The target was a type II toxin-antitoxin system toxin of the RelE/ParE family, with the sequence: MEIEEFLEIIKTLSKTNYELTEHFVHRLEERNFKFDELYNIIKTKKCKGIINQNSDTFKLYYEYDSKKDIILVIAYRFNKFYFISPIPQDSKRRTKHE

The starting design was an 89-residue minibinder: MKIKIFFPTAGFVARGEGDGNSYRLEITPSKDYAPSEKELLRFYNIAKDIFEKEGATVTLENGKIILEVPVDDDKLMILADDVDDLANQ

The predicted pose of the binder on its target:
């Protein structure tokens, strides 16, 4: 699946077409993230960038807040989104007037 | 690994590939954006200033910006954000 195809398909994300892996759930708990918050980020924020790691797995970069980005590793298989890993990234951004 | 990066404030997009430690990208205007030569050169100079500090090669060829940069994907995204933030001050 090409990046552009996945970017169109991720728009179809709904409350009925995803699964969270045990690893993803464990990482959410460790990082004190709520899945509903990450889901809302995907539905409402612009993707900053995307990497195709292999044929069905993508690494997506979103802004989480002014100090952090969130990286989501997601696979698309059997018409479902499999959330594999949430990775917070300190962007080291400053509050900006630039 | 194939990669796509958005510069939504500046109106540009990068596409390319790399091995996780170095990337080669082509940066072009987003769909429906036709920058003037002045706008293109301004974005090019901002991208050049930021990326070259990290050892990149940034060139402008036939209306495309060619970027070769020896950074990993996480660092690449940070630098791209810096470019976009500055490009539309």
């Amino acid at each position: 699946m090409e990046i552009e195809e996945f970017l169109e398909i991720i728009k179809t994300l709904s409350k009925t077409n995803y699964e969270l892996t045990e690893h993803f759930v464990h990482r959410l708990e460790e990082r004190n993230f709520k899945f509903d918050e990450l889901y809302n980020i995907i539905k409402t924020k612009k993707c900053k960038g995307i990497i195709n790691q292999n044929s069905d797995t993508f690494k997506l970069y979103y802004e989480y807040d002014s100090k952090k980005d969130i990286i989501l590793v997601i696979a698309y298989r059997f018409n479902k989104f499999y959330f594999i890993s949430p990775i917070p990234q300190d962007s080291k951004r400053r509050t900006k007037h630039e | 690994m194939k990669i796509k990066i958005f510069f939504p404030t500046a109106g540009f997009v990068a596409r390319g590939e790399g091995d996780g430690n170095s990337y080669r990208l082509e940066i072009t205007p987003s769909k429906d954006y036709a920058p003037s030569e002045k706008e293109l050169l301004r974005f090019y100079n901002i991208a050049k200033d930021i990326f070259e500090k990290e050892g990149a090669t940034v060139t402008l060829e036939n209306g495309k910006i060619i970027l070769e940069v020896p950074v990993d994907d996480d660092k690449l995204m940070i630098l791209a954000d810096d470019v976009d933030d500055l490009a539309n001050q």

The site centred on a target strand whose Lys48, Ile50 and Asn52 formed backbone hydrogen bonds with Phe6, Lys4 and Lys2, respectively, of the binder's first strand. The binder's second helix lay alongside, against target Ile51, Tyr61 and the basic Lys48, Lys59 and Arg93. All structures and outcomes described here were computational predictions, untested by experiment.

The first candidate combined p.Met1Phe, p.Asp73Leu and p.Gln89Glu. Binder Met1 and the helical Asp73 had rested on target Ile51, with Asp73 also bonding to target Lys59 and Tyr61; the binder's terminal Gln89 had no steady contact. Predicted binding was greatly diminished, and no reliable pose emerged. Leucine could not have retained the aspartate's polar bonds, although its effect was not isolated.

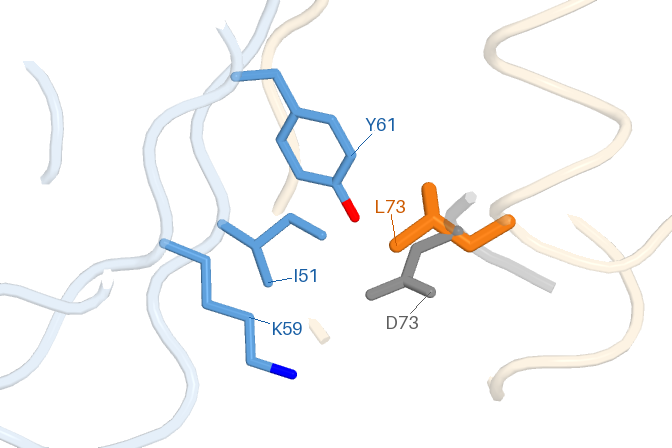
Binder p.Asp73Leu, with the old side chain in gray, the new one in orange, and target Ile51, Lys59 and Tyr61 in blue. Dashes in these pictures mark polar contacts in a single prediction; the text counts only contacts that most of the models share.

The next candidate carried p.Ile5Val, p.Phe6Val and p.Asp82Glu. Binder Phe6 had lain against target Leu7 and Lys48, whereas Ile5 and Asp82 made little or no contact. Swapping these in left a weaker predicted binder. Val6 kept its backbone bond but no longer reached target Leu7, suggesting that it was too short for this hydrophobic surface.

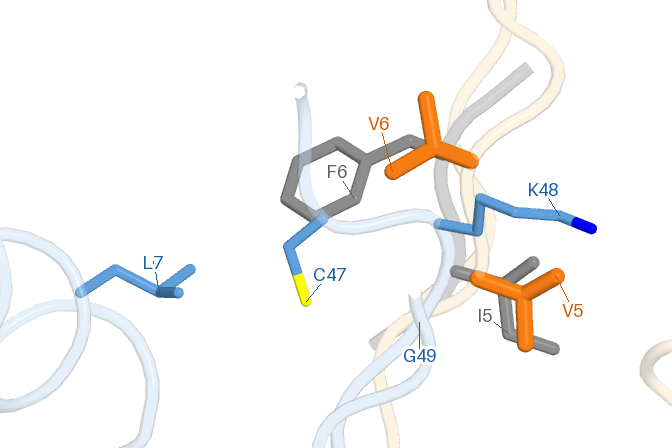
Binder p.Phe6Val and p.Ile5Val beside target Leu7, Cys47, Lys48 and Gly49.

The substitutions p.Ile3Trp and p.Tyr23Ile altered the binder's first and third strands, where Ile3 had packed against target Ile51 and Tyr23 had grazed it. They pushed predicted binding sharply downward. The binder could not be placed with confidence, perhaps because the bulky indole crowded the paired strands.

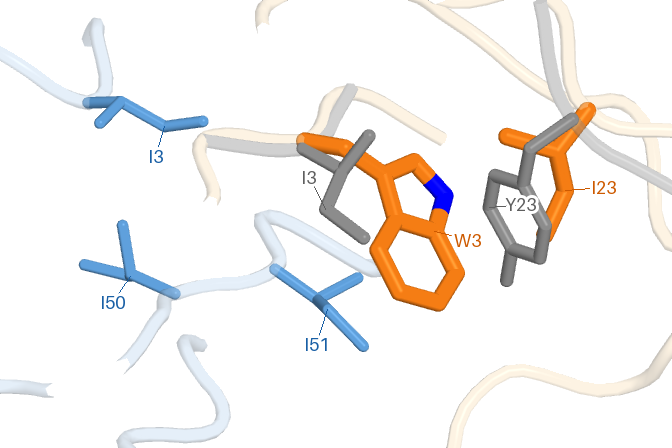
Binder p.Ile3Trp and p.Tyr23Ile with target Ile3, Ile50 and Ile51.

In the second helix, p.Asp73Leu, p.Asp74Glu and p.Lys75Glu were tried together. Both aspartates had engaged target Lys59 and Tyr61, while binder Lys75 had no regular partner. The combination was a major setback for predicted binding and gave no dependable pose. Removing one carboxylate and displacing its neighbour may have disrupted this polar cluster.

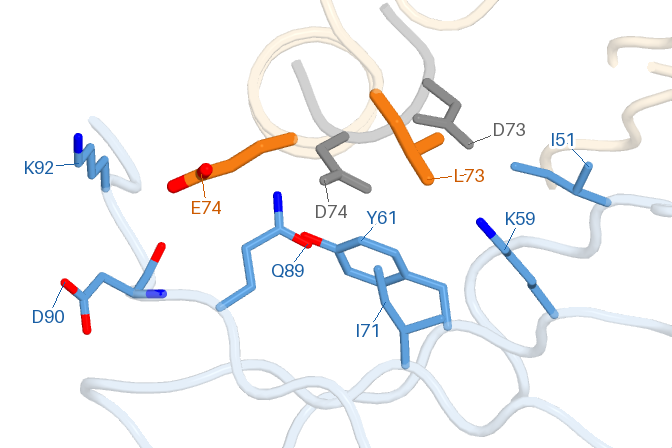
Binder p.Asp74Glu and p.Asp73Leu near target Ile51, Lys59, Tyr61 and Gln89.

Another candidate joined p.Phe6Gln, p.Asp74Trp and p.Met77Val. On the target, the phenylalanine had touched Leu7 and Lys48, the aspartate Lys59, Tyr61 and Gln89, and the methionine Gly49 and Tyr61. Engineered into the parent sequence, the substitutions loosened predicted binding. The binder adopted a different pose, with Gln6 on target Ile51, Val77 on target Gln53 and Thr57, and Trp74 on a patch around target Tyr82. The original arrangement had presumably lost too much support.

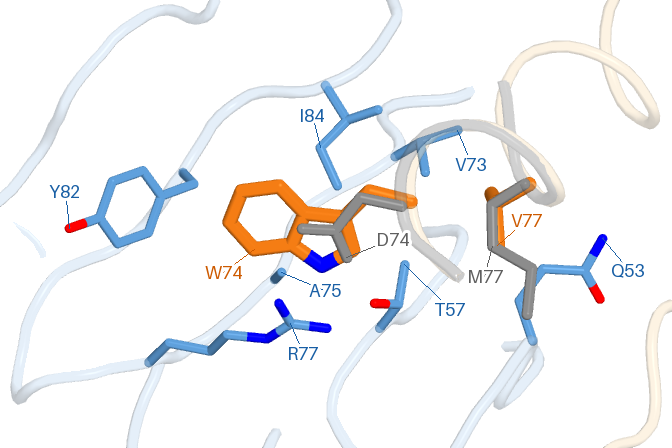
Binder p.Asp74Trp and p.Met77Val near target Gln53, Thr57, Tyr82 and Ile84, with the old binder laid onto the new pose.

The pair p.Ile5Leu and p.Leu86Tyr changed a strand residue that had brushed target Lys48 and Gly49 and a helical residue without lasting contact. Following these substitutions, the modelled complex was less stable. Neither new side chain gained a partner, and small changes elsewhere did not clearly explain the result.

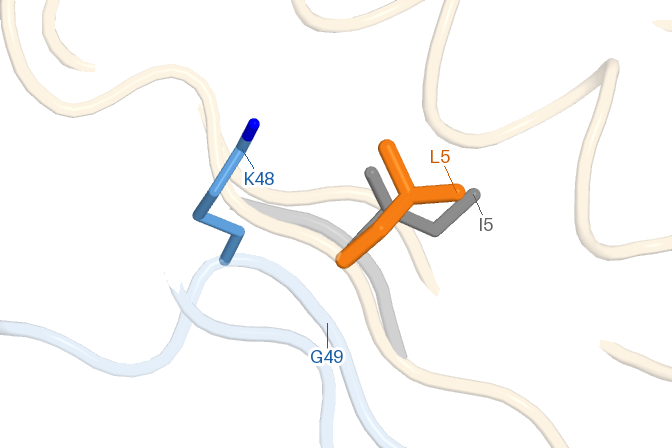
Binder p.Ile5Leu beside target Lys48 and Gly49.

Next, p.Lys2Trp, p.Ile3Met and p.Met77Trp were examined. Binder Lys2 had formed a salt bridge with target Glu2, while the other two residues had covered target Ile51, Gly49 and Tyr61. Computed binding was severely diminished, with no trustworthy pose. Tryptophan could not supply the salt bridge and may have been too large to replace the flexible methionine.

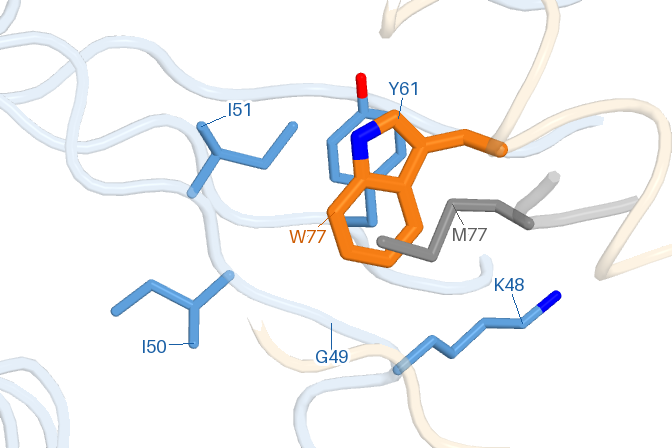
Binder p.Met77Trp with target Lys48, Gly49, Ile51 and Tyr61.

The substitutions p.Asp73Tyr and p.Asp85Arg replaced one aspartate that had contacted target Ile51, Lys59 and Tyr61 and another that had skimmed target Glu98. The exchange left an about equally good predicted binder and was not retained. Tyr73 packed against target Ile51, Lys59 and Ile71 and hydrogen-bonded to the target backbone. These gains may have offset the polar bonds lost by binder residues 73 and 74 and the placement of Arg85 near the like-charged target Lys48.

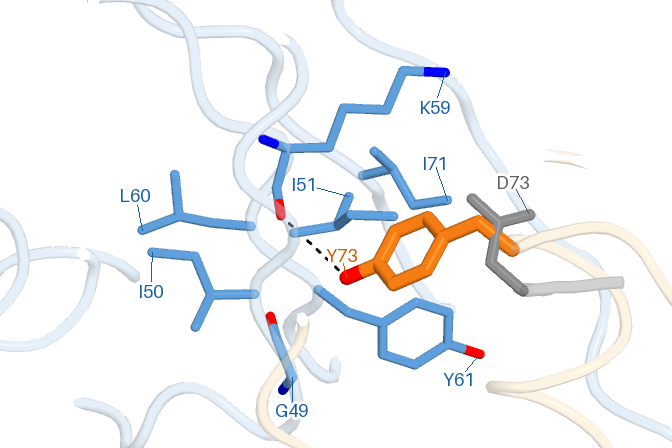
Binder p.Asp73Tyr among target Gly49, Ile51, Lys59, Tyr61 and Ile71.

The following candidate comprised p.Pro8Lys, p.Ala10Ser and p.Asp81Ser. The two loop residues had lacked steady contacts, whereas binder Asp81 had formed salt bridges with target Lys48 and Arg93 while lying close to target Asp69. The set pushed predicted binding upward, and this candidate became the parent sequence. Lys8 now reached target Lys46, Ser81 hydrogen-bonded to target Lys48, and Ser10 remained unengaged. Relief of repulsion from target Asp69, the added loop contact, or both may have outweighed the lost salt bridges.

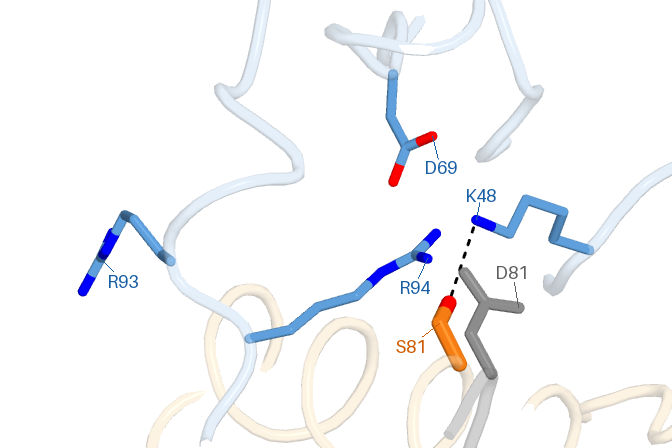
Binder p.Asp81Ser with target Lys48, Asp69, Arg93 and Arg94.

On this background came p.Phe6Glu, p.Ser81Gln and p.Leu86Asn. Binder Phe6 had touched target Leu7, both it and Ser81 had bonded to target Lys48, and Leu86 had no steady partner. Their introduction was a large setback for predicted binding. Gln81 still bonded to target Lys48, but the first strand slipped by two residues: Glu6 paired with target Ile50, Lys4 paired with target Asn52, and Met1 lost its packing. A charged side chain probably could not hold the phenylalanine's hydrophobic position.

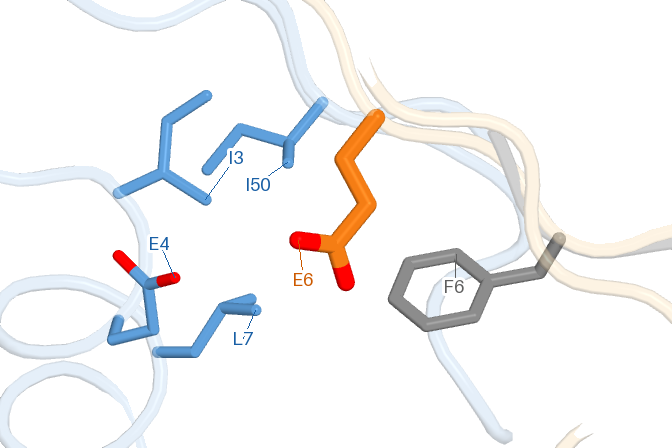
Binder p.Phe6Glu near target Ile3, Glu4, Leu7 and Ile50, with the old binder laid onto the new pose.

The set p.Lys2Glu, p.Lys4Glu and p.Lys8Pro removed lysines that had met target Glu2, Glu4 and Lys46, respectively. Built into the parent sequence, it loosened modelled binding. The backbone pairing survived, but each new glutamate faced a target glutamate, and Pro8 scarcely reached target Lys46. Charge repulsion was a likely contributor.

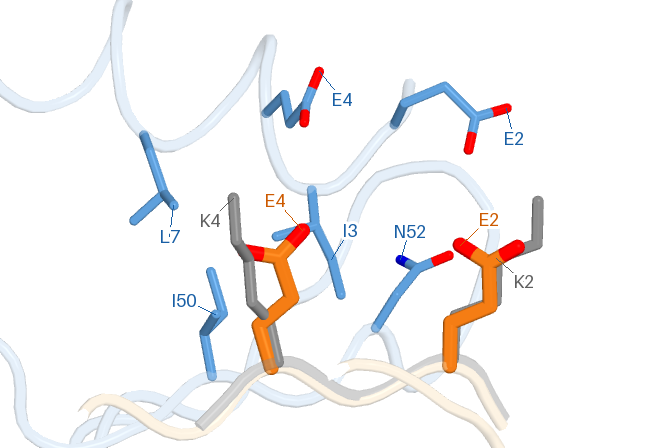
Binder p.Lys4Glu and p.Lys2Glu with target Glu2, Ile3, Glu4, Ile50 and Asn52.

A further candidate paired p.Lys2Ile with the reversion p.Ser81Asp, replacing partners of target Glu2 and Lys48. After these changes, the predicted complex was much less stable. Ile2 packed against target Ile3 but gave up the salt bridge, while Asp81 bridged to target Lys48 and again lay near target Asp69. Poorer charge matching at either position could have been responsible.

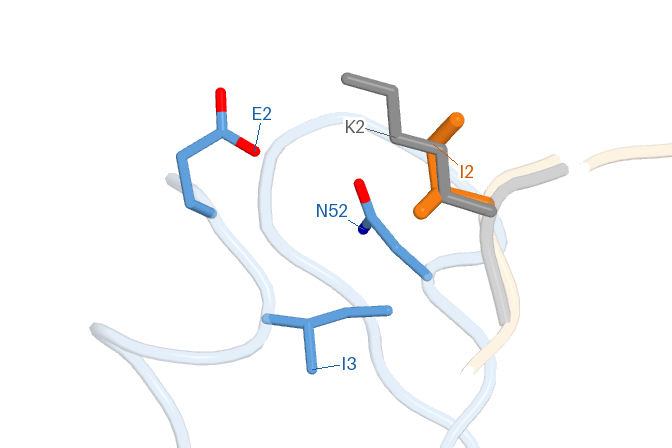
Binder p.Lys2Ile beside target Glu2, Ile3 and Asn52.

The substitutions p.Phe6Leu, p.Asp82Glu and p.Leu86Arg were then examined. Binder Phe6 had rested on target Leu7, Asp82 had grazed target Arg94, and Leu86 had been unengaged. Predicted binding was diminished. Neither new helical residue made steady contact, and the strand slipped again, carrying Leu6 onto target Ile3 and Ile50. Hydrophobicity alone appeared insufficient to keep the alignment.

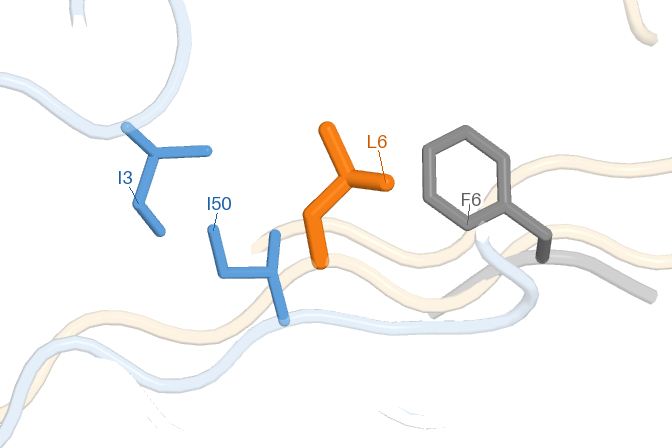
Binder p.Phe6Leu near target Ile3 and Ile50, with the old binder laid onto the new pose.

The same p.Phe6Leu was also combined with p.Asp73Ala, at a position that had contacted target Ile51 and Lys59. Swapping in this pair produced a weaker predicted binder. Ala73 retained only the packing on target Ile51, and the same slip recurred. Because the leucine was common to both candidates, loss of the aromatic ring was the likeliest cause of the movement.

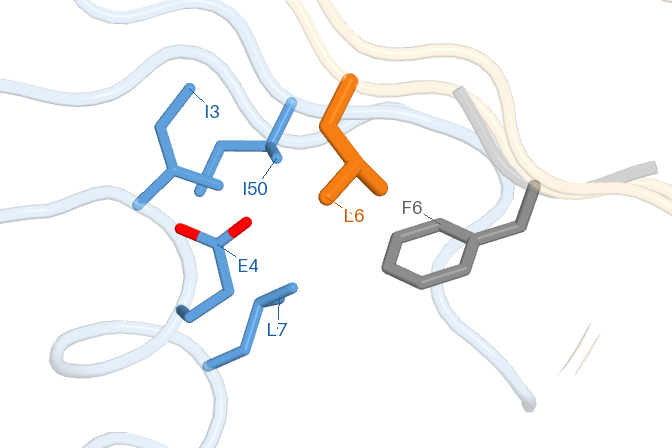
Binder p.Phe6Leu near target Ile3, Glu4, Leu7 and Ile50, with the old binder laid onto the new pose.

The combination of p.Ile3Val, p.Asp74Phe and p.Met77Gln altered residues that had touched target Ile51, bonded to target Lys59 and Tyr61, and covered target Lys48, Gly49 and Tyr61, respectively. It drove computed binding steeply downward. Without a credible pose the cause remained uncertain, although a shorter valine and a polar glutamine might both have eroded the central packing.

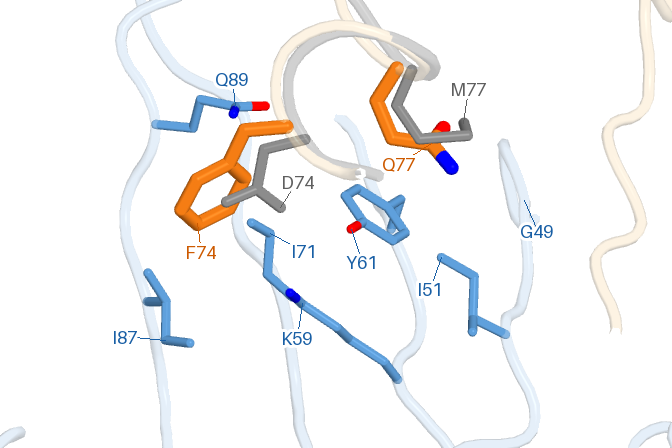
Binder p.Asp74Phe and p.Met77Gln near target Gly49, Lys59 and Tyr61, with the variant laid onto the earlier pose.

Next came p.Lys4Ile with p.Glu54Tyr. Binder Lys4 had lain on target Ile3 and formed a salt bridge with target Glu4; Glu54, in the first helix, had no steady contact. Introduced together, they improved predicted binding and were carried forward. Ile4 kept the backbone bond and packed against target Ile3 and Glu4, and Phe6 regained its packing on target Lys48. A β-branched hydrophobic residue plausibly suited this strand position, although an indirect contribution from the unengaged Tyr54 could not be excluded.

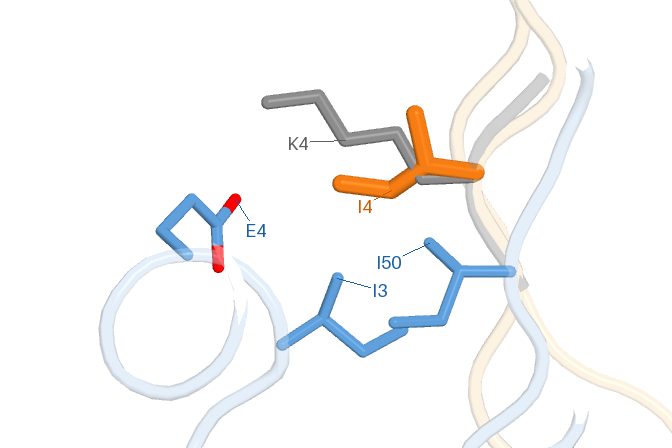
Binder p.Lys4Ile with target Ile3, Glu4 and Ile50.

The substitutions p.Lys8Arg and p.Asp74Gly replaced the loop's partner for target Lys46 and a helical partner for target Lys59 and Tyr61. Engineered into the new parent sequence, they roughly preserved predicted binding and were not adopted. Arg8 formed a salt bridge with target Glu63, Gly74 made a backbone hydrogen bond to target Gln89, and Asp73 bonded to target Tyr61, which together may have compensated for the lost contacts.

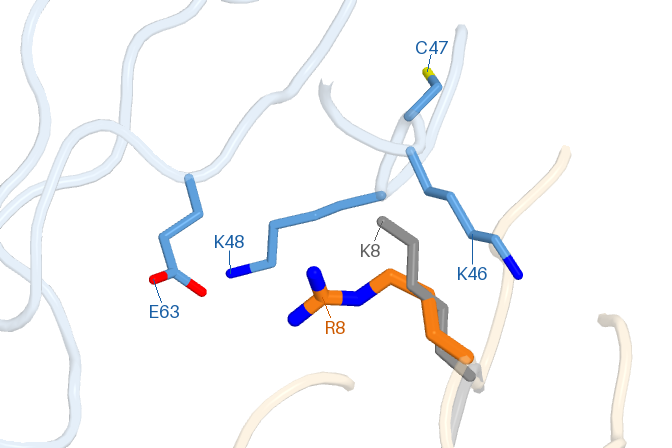
Binder p.Lys8Arg with target Lys46, Cys47, Lys48 and Glu63.

Another candidate carried p.Ile4Tyr, p.Asp73Ile and p.Asp82Tyr. Binder Ile4 had touched target Ile3 and Glu4, Asp73 had engaged target Ile51 and Lys59, and Asp82 had brushed target Arg94. Following these substitutions, the modelled complex was far less stable. Tyr4 and Ile73 still packed against the target and Tyr82 stayed peripheral, but neither residue 73 nor Asp74 now bridged to target Lys59, and Asp74 released target Tyr61. Loss of this polar cluster offered a plausible explanation.

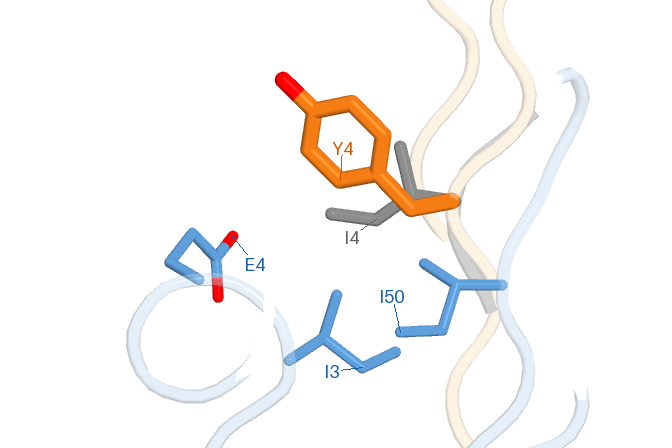
Binder p.Ile4Tyr with target Ile3, Glu4 and Ile50.

The best design therefore carried p.Lys4Ile, p.Pro8Lys, p.Ala10Ser, p.Glu54Tyr and p.Asp81Ser. It was predicted to bind far better than the starting design, through a confidently modelled interface, and had the sequence: MKIIIFFKTSGFVARGEGDGNSYRLEITPSKDYAPSEKELLRFYNIAKDIFEKYGATVTLENGKIILEVPVDDDKLMILASDVDDLANQ

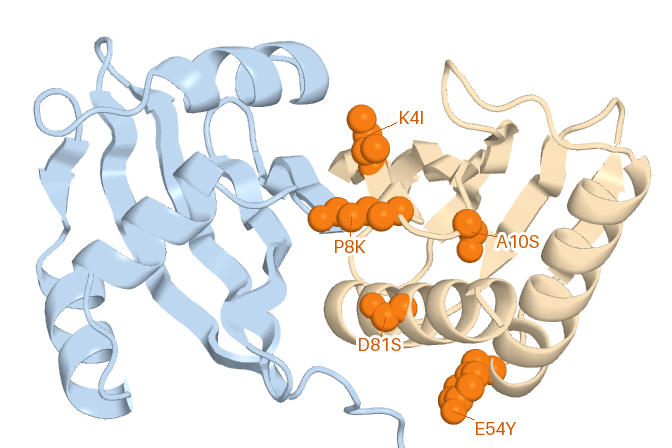
The final complex, with the target in pale blue, the binder in pale orange, and side chains differing from the start as orange spheres.

Overall, the predictions favoured a binder strand paired with target Lys48, Ile50 and Asn52. Its preferred side chains were a positive Lys2 facing target Glu2, moderately sized hydrophobic residues at positions 1 and 3 over target Ile51, isoleucine at position 4, and phenylalanine at position 6 reaching target Leu7, followed by a basic residue at loop position 8. In the binder's helix they favoured Met77 against target Gly49 and Tyr61, a small neutral residue at position 81 near target Lys48 and Asp69, and hydrogen-bonding capacity at position 73 or 74 around target Lys59 and Tyr61. They disfavoured candidates that replaced binder Phe6, Ile3 or Met77, placed acids at positions 2 and 4, or made position 73 aliphatic. Because every candidate combined substitutions, each of these single-position preferences remained an inference.